Sequence variation in a minibinder designed against a RelE/StbE toxin

The target is an addiction module toxin of the RelE/StbE family.

Target sequence: MKTSGNKTYTIKFLKNVIEKEIPALPAKIKLMVQEAIKKRLTVDPFNLGKPLCHSFRGQYRIRVSNYRIIYIINHSERKVLITAVGYRKNIYKHRRLHN

Starting binder sequence: QRLTQEQALAGLRAVIEVYEYLLEETDDPESAAGNRRMIRLGRRAYRAVAAGRPDELRRIESPADLAWLMEQVVEIARFAAQ

Modelled complex:
């Protein structure tokens, strides 16, 4: 018998993400990304993320330092597919995108 | 490997969107060049599949990059489908 209430999302990864993109991250960033995936995307991937595009596509992203985690949500099965982990230049952080 | 046309197009769109987003976000020249190459490749693959001519993908000059791109497409399509 479960403790009633909350269901979490199962996290899946594209092969390239788990085999190349995450291992290539600096060690501190890798830990932050893993924590964000395990603790934030398992709980509320829809509300914690922002849509990647305004058209109906179903991809979302969250920020981890200067990196982005991109993912797709399957709400009915409560699954998240991590499609990319990518570097983001922070040249705009103090002027346009991050301010 | 046995995607319908619609599944393949949806997967290709999703992969292209990832690279377009990453390109907009990066200022690293090597990453930008890689992202641009994958966008070009994905768009060529999209057009070929949309035209009902997936055999035209054999003319793409980078077979390894195509294979790697299509692996991502298949994985996304499987995630979205039953």
């Amino acid at each position: 018998m479960k403790t009633s209430g909350n269901k979490t999302y199962t996290i899946k990864f594209l092969k390239n993400v788990i085999e190349k993109e995450i291992p290539a991250l600096p060690a501190k960033i890798k830990l932050m990304v893993q924590e964000a995936i395990k603790k934030r995307l398992t709980v509320d991937p829809f509300n914690l993320g922002k849509p990647l595009c305004h058209s109906f596509r179903g991809q979302y992203r969250i920020r981890v330092s200067n990196y982005r985690i991109i993912y797709i949500i399957n709400h009915s099965e409560r699954k998240v597919l991590i499609t990319a982990v990518g570097y983001r230049k922070n040249i705009y952080k103090h002027r346009r995108l991050h301010n | 490997q046995r995607l319908t046309q619609e599944q393949a197009l949806a997967g290709l769109r999703a992969v292209i969107e990832v690279y377009e987003y990453l390109l907009e976000e990066t200022d690293d020249p090597e990453s930008a060049a890689g992202n641009r190459r994958m966008i070009r490749l994905g768009r060529r693959a999209y057009r070929a599949v949309a035209a009902g001519r997936p055999d035209e993908l054999r003319r793409i000059e980078s077979p390894a990059d195509l294979a790697w791109l299509m692996e991502q497409v298949v994985e996304i399509a499987r995630f979205a489908a039953q």

All structures and effects of mutation described here are computed predictions, not measurements.

If Tyr21Trp is applied to the binder, predicted binding goes down. Tyr21, in the binder's first helix, lies against target Leu52, Arg68 and Ile70 and hydrogen-bonds to target Arg61. Tryptophan keeps the packing but loses the hydrogen bond, suggesting that a larger ring cannot replace the tyrosine hydroxyl. The starting design remains the parent sequence, on which mutants are built until one improves on it.

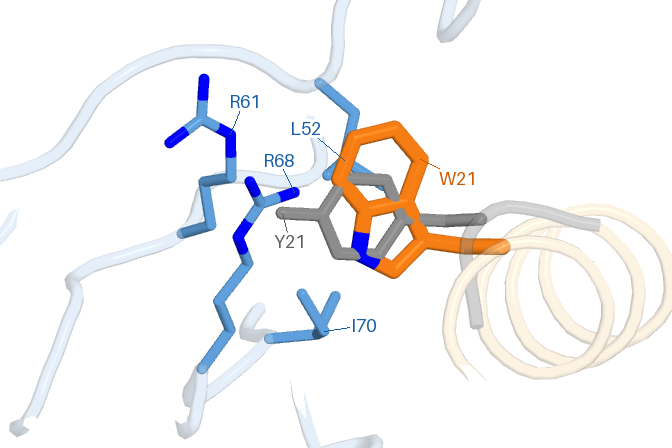
Tyr21Trp, with the old side chain in gray, the new one in orange, and target Leu52, Arg61, Arg68 and Ile70 in blue. Only one of the repeated predictions is pictured each time, with dashes for its possible hydrogen bonds; a bond that most other predictions lack is treated as absent in the text.

For Gln72Trp, the model expects binding to fall sharply. Gln72, in the binder's fourth helix, rests on target Leu14. Tryptophan also reaches target Thr83 and Tyr92, but the binder shifts, parting its Tyr21 from target Arg68 and its Ile76 from target Leu14. The bulky ring probably fits only by displacing the surrounding interface.

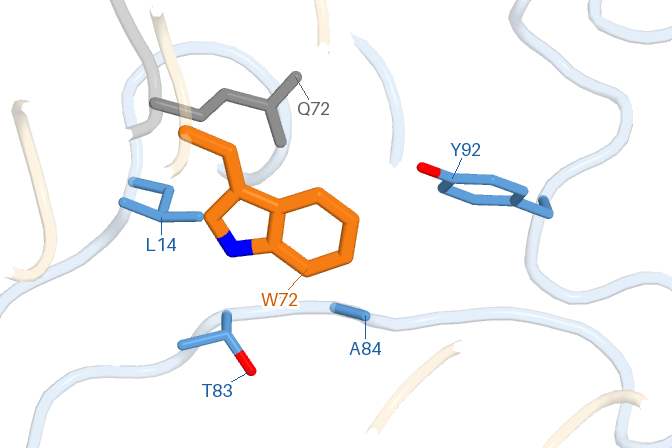
Gln72Trp beside target Leu14, Thr83, Ala84 and Tyr92.

The binder is altered by Phe79Asp, and its predicted grip on the target is greatly loosened. Phe79, in the binder's fourth helix, sits among the target's strand residues Ile72, Asn74, Lys79, Val80 and Leu81. With aspartate, the binder cannot be placed reliably. A short, charged side chain is presumably a poor match for this largely nonpolar patch.

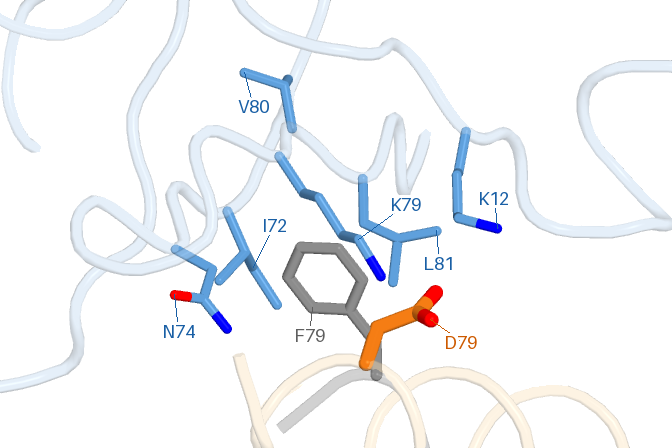
Phe79Asp laid onto the parent's pose, with target Ile72, Asn74, Lys79, Val80 and Leu81.

Ala14Val+Tyr21Asp+Gln72Arg+Phe79Tyr is, by prediction, a heavy loser for binding the target. In the parent sequence, Ala14 makes a backbone hydrogen bond to target Gln59, while the other three residues make the contacts already described. The mutant has no dependable bound arrangement. Removing the ring at binder position 21 is a plausible cause, but the four effects cannot be separated.

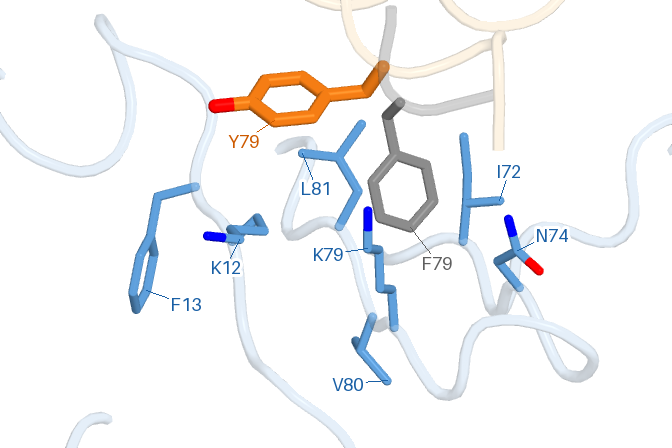
Phe79Tyr, one of the combined mutations, near target Ile72, Asn74, Lys79 and Leu81.

For the Glu17Lys+Glu25Asp+Glu71His+Glu75Asp mutant, the modelled interface binds far worse. Binder Glu17, Glu25 and Glu71 form salt bridges with target Arg57, Arg88 and Lys15, respectively, and binder Glu75 hydrogen-bonds to the backbone of that lysine. No trustworthy complex emerges after mutation. Reversing or removing negative charges and shortening their reach may together spoil the match to these basic residues.

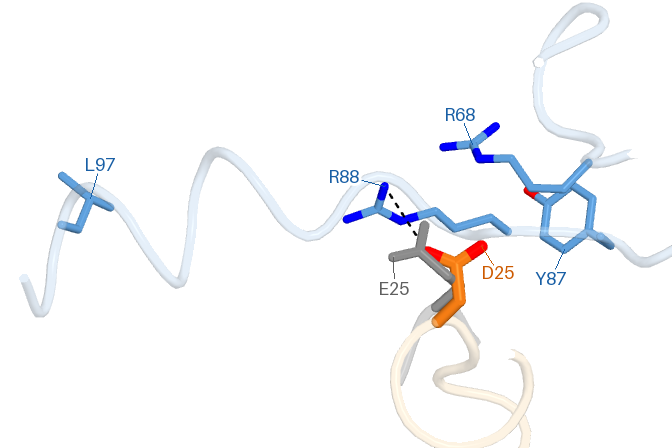
Glu25Asp, one of the combined mutations, near target Arg68, Tyr87 and Arg88.

The predicted outcome of Val18Ala is a large gain in binding. Both side chains contact target Ile70 from the first helix. With alanine, the neighbouring binder Tyr19 gains hydrogen bonds to target Asn16 and Glu21 and settles against target Ala84, although binder Ile76 leaves target Thr83. The smaller residue, which also favors helices, probably lets this helix seat better than branched valine does. This mutant becomes the parent sequence.

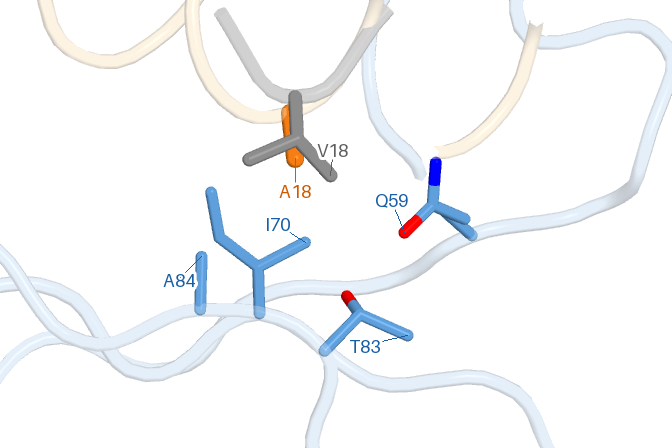
Val18Ala with target Gln59, Ile70, Thr83 and Ala84.

If Tyr21Arg is applied to this parent sequence, computed binding goes down steeply. The tyrosine now lies against target Leu52, Arg61, Arg68, Ile70 and Arg88, hydrogen-bonding to Arg61 and Arg68 and making a backbone hydrogen bond to Arg88. The mutant's position on the target is uncertain. Repulsion is a likely reason, since the new positive charge would sit among target arginines.

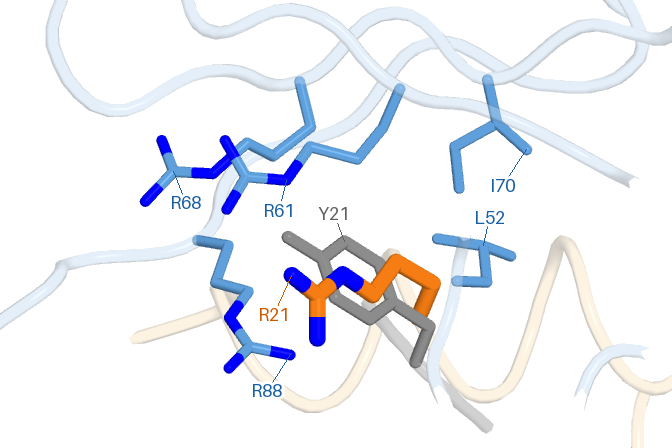
Tyr21Arg laid onto the parent's pose, among target Leu52, Arg61, Arg68, Ile70 and Arg88.

For Tyr21Ser, the model expects binding to fall a long way. Of the tyrosine's partners, serine retains only target Leu52, and a new salt bridge from binder Glu25 to target Arg68 does not compensate. A hydroxyl alone appears insufficient without the ring that fills the site and carries it toward target Arg61.

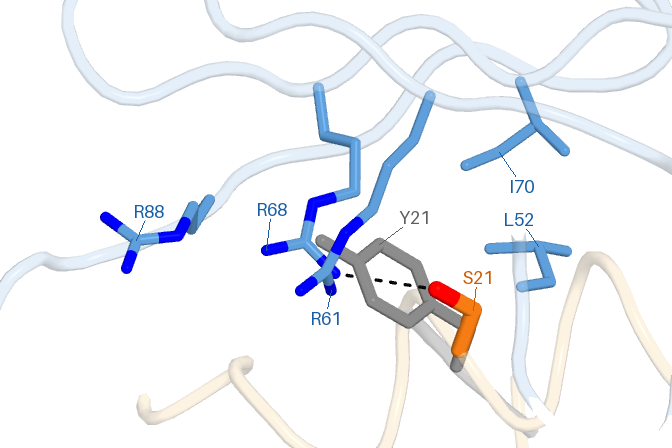
Tyr21Ser with target Leu52, Arg61, Arg68, Ile70 and Arg88.

The binder is altered by Ala80Leu, and its modelled grip is tightened. Alanine at this fourth-helix position has no consistent target contact, whereas leucine reaches target Arg57 and Ile72, plausibly extending the nonpolar packing beside binder Phe79. Binder Arg13 and Glu17 also gain contacts with target Phe56, while binder Gln72 leaves target Leu14. The mutation is carried forward.

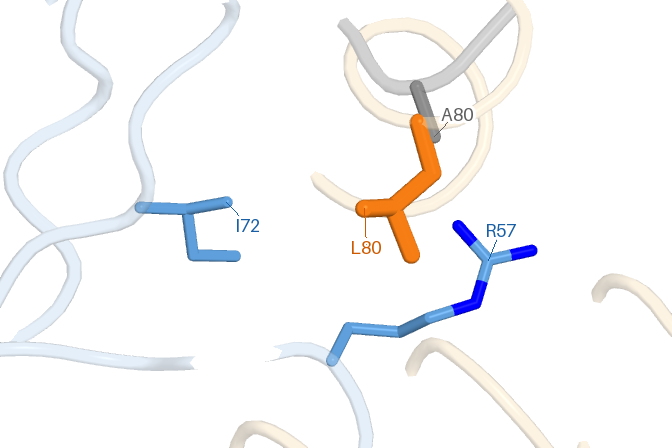
Ala80Leu beside target Arg57 and Ile72.

Ala14Val+Met38Lys+Arg40Glu+Leu80Tyr is a predicted winner for binding the target. Binder Val14 keeps the backbone hydrogen bond to target Gln59 and adds packing against target Thr83. Binder Tyr80 meets target Arg57 and Ile72 as leucine does, and positions 38 and 40, in the second helix, make no regular target contact before or after. The added packing may help, but no mutation can be credited individually. All four enter the parent sequence.

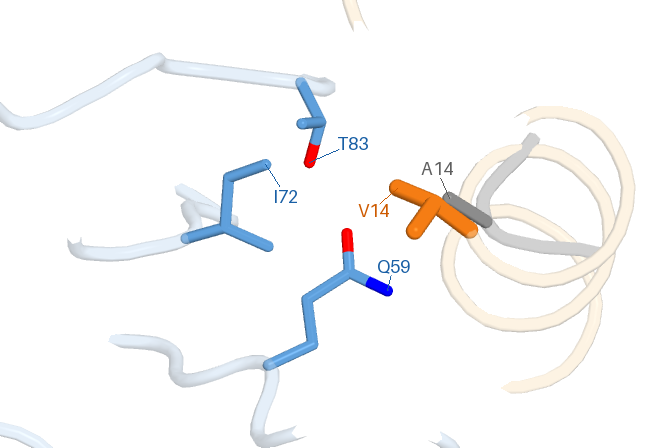
Ala14Val, one of the combined mutations, with target Gln59, Ile72 and Thr83.

For the Tyr21Arg mutant of this updated parent, the interface is expected to bind far worse. Arginine still touches target Leu52, but gives up the packing against target Arg68 and Ile70 and replaces the hydrogen bond to target Arg61 with a close approach of like charges. Binder Glu25 switches its salt bridge from target Arg88 to Arg68. These contacts support the earlier inference of repulsion.

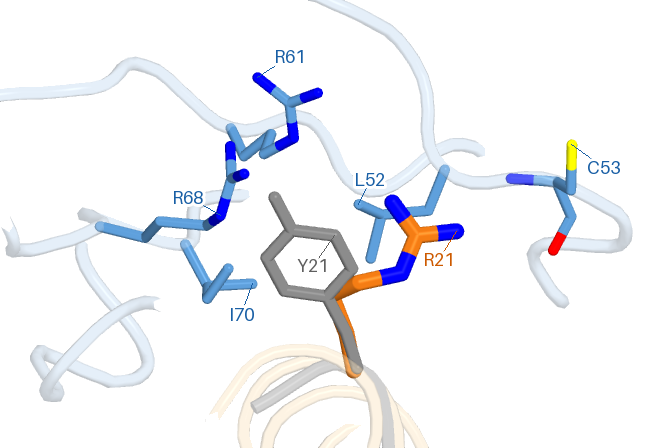
Tyr21Arg near target Leu52, Arg61, Arg68 and Ile70.

The computed outcome of Arg13Thr+Glu17Thr+Leu22Tyr+Ser31Val is a large loss of binding. The short threonines lose the first helix's contacts with target Ser55 and Phe56, and Thr17 only grazes target Gln59, to which glutamate hydrogen-bonds. Binder Tyr22 keeps target Ile70 but exchanges Arg68 and Gly86 for Ala84, while binder position 31 loses a faint contact with target Tyr87. The binder shifts as well. Both lost reach and added bulk could contribute.

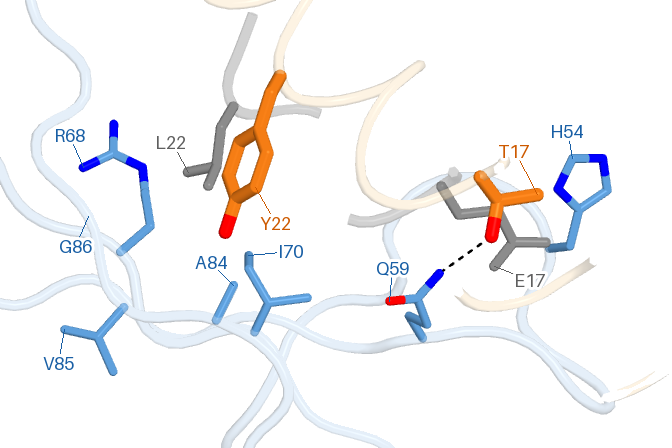
Leu22Tyr and Glu17Thr with target His54, Gln59, Arg68, Ile70, Ala84 and Gly86.

If Thr26Trp is applied to the binder, predicted binding stays about flat. Thr26, in the loop after the binder's first helix, brushes target Tyr87, Arg88 and Lys89, and tryptophan skims only the lysine. The large ring apparently finds little to bury itself against, and the parent sequence keeps threonine.

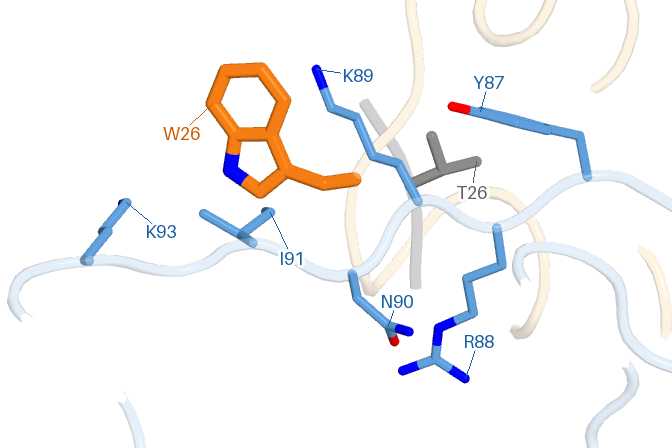
Thr26Trp near target Tyr87, Arg88, Lys89 and Asn90.

For Phe79Tyr alone, the model expects binding to fall. Tyrosine adds hydrogen bonds to the backbones of target Asn74 and Lys79, but loses phenylalanine's packing against target Ile73 and Val80. Binder Val14 also parts from target Thr83. Accommodating the polar hydroxyl seems to cost more than its hydrogen bonds return.

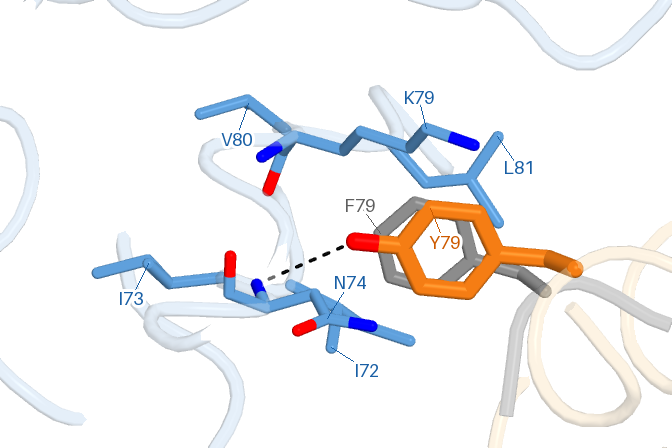
Phe79Tyr among target Ile72, Ile73, Asn74, Lys79, Val80 and Leu81.

The binder is altered by Gln5Arg, and its predicted grip is kept much as it was. Neither side chain, early in the first helix, makes a lasting target contact, so the added charge presumably has no partner. The mutation is not retained.

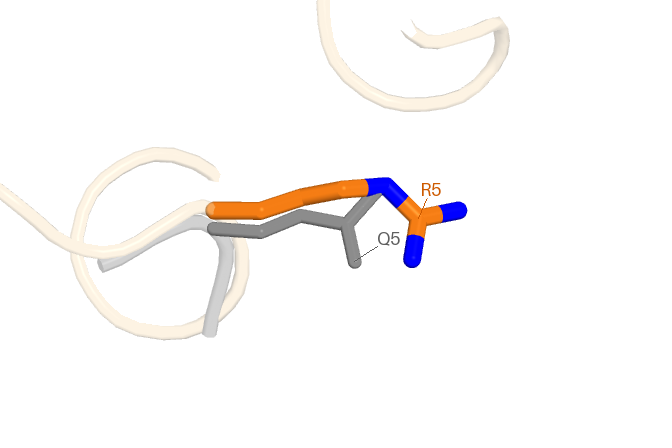
Gln5Arg, with no target residue near enough to be drawn.

Glu24Asp is predicted to be roughly neutral for binding the target. This first-helix glutamate has no regular target contact, and aspartate only just reaches target Lys89. The adjacent binder Glu25 loses its packing and salt bridge with target Arg88, which suggests that this pairing is dispensable here. The parent sequence is unchanged.

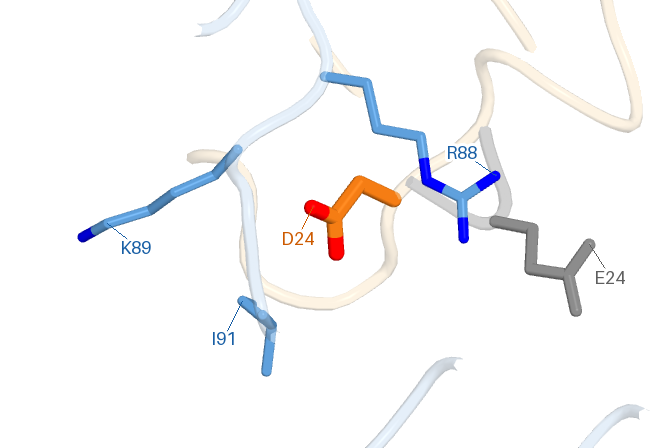
Glu24Asp, with the old binder laid onto the new pose, near target Arg88, Lys89 and Ile91.

The best design of the series differs from the start by Ala14Val+Val18Ala+Met38Lys+Arg40Glu+Ala80Tyr. It is predicted to bind far better, and its interface is modelled with confidence.

Final binder sequence: QRLTQEQALAGLRVVIEAYEYLLEETDDPESAAGNRRKIELGRRAYRAVAAGRPDELRRIESPADLAWLMEQVVEIARFYAQ

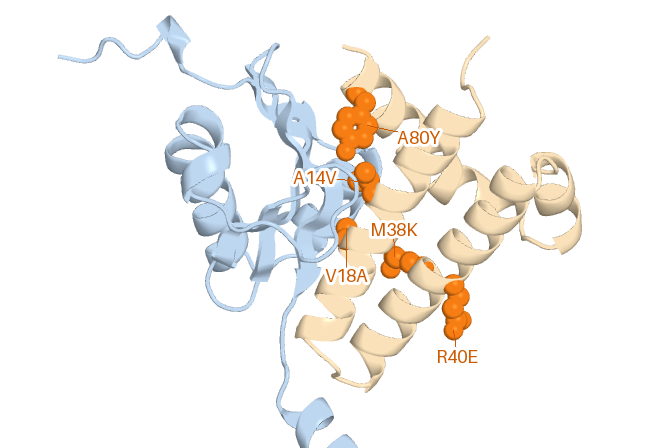
The whole final complex, with the target in pale blue, the binder in pale orange and the side chains that differ from the start as orange spheres.

The predictions favor a binder that engages this target through its first and fourth helices, each with an aromatic anchor. Binder position 21 is best served by tyrosine, whose ring covers target Leu52 and Ile70 while it hydrogen-bonds to target Arg61. Position 79 prefers phenylalanine, lying against the target strands around Ile72 and Leu81. Near these anchors, size matters in opposite directions: position 18 favors a small alanine against target Ile70, whereas position 80 favors leucine or tyrosine, long enough to reach target Arg57 and Ile72.

The favored design also uses Val14, Tyr19 and Leu22 for packing, and long polar side chains at positions 13, 17, 71 and 75 to meet target Phe56, Gln59 and Lys15, although none of these is tested in isolation. The mutations tried at binder positions 5, 24 and 26 make little difference. The predictions argue against tryptophan, serine or a positive charge at position 21, tryptophan's bulk at 72, a charge or hydroxyl at 79, and wholesale replacement of the binder's interface glutamates.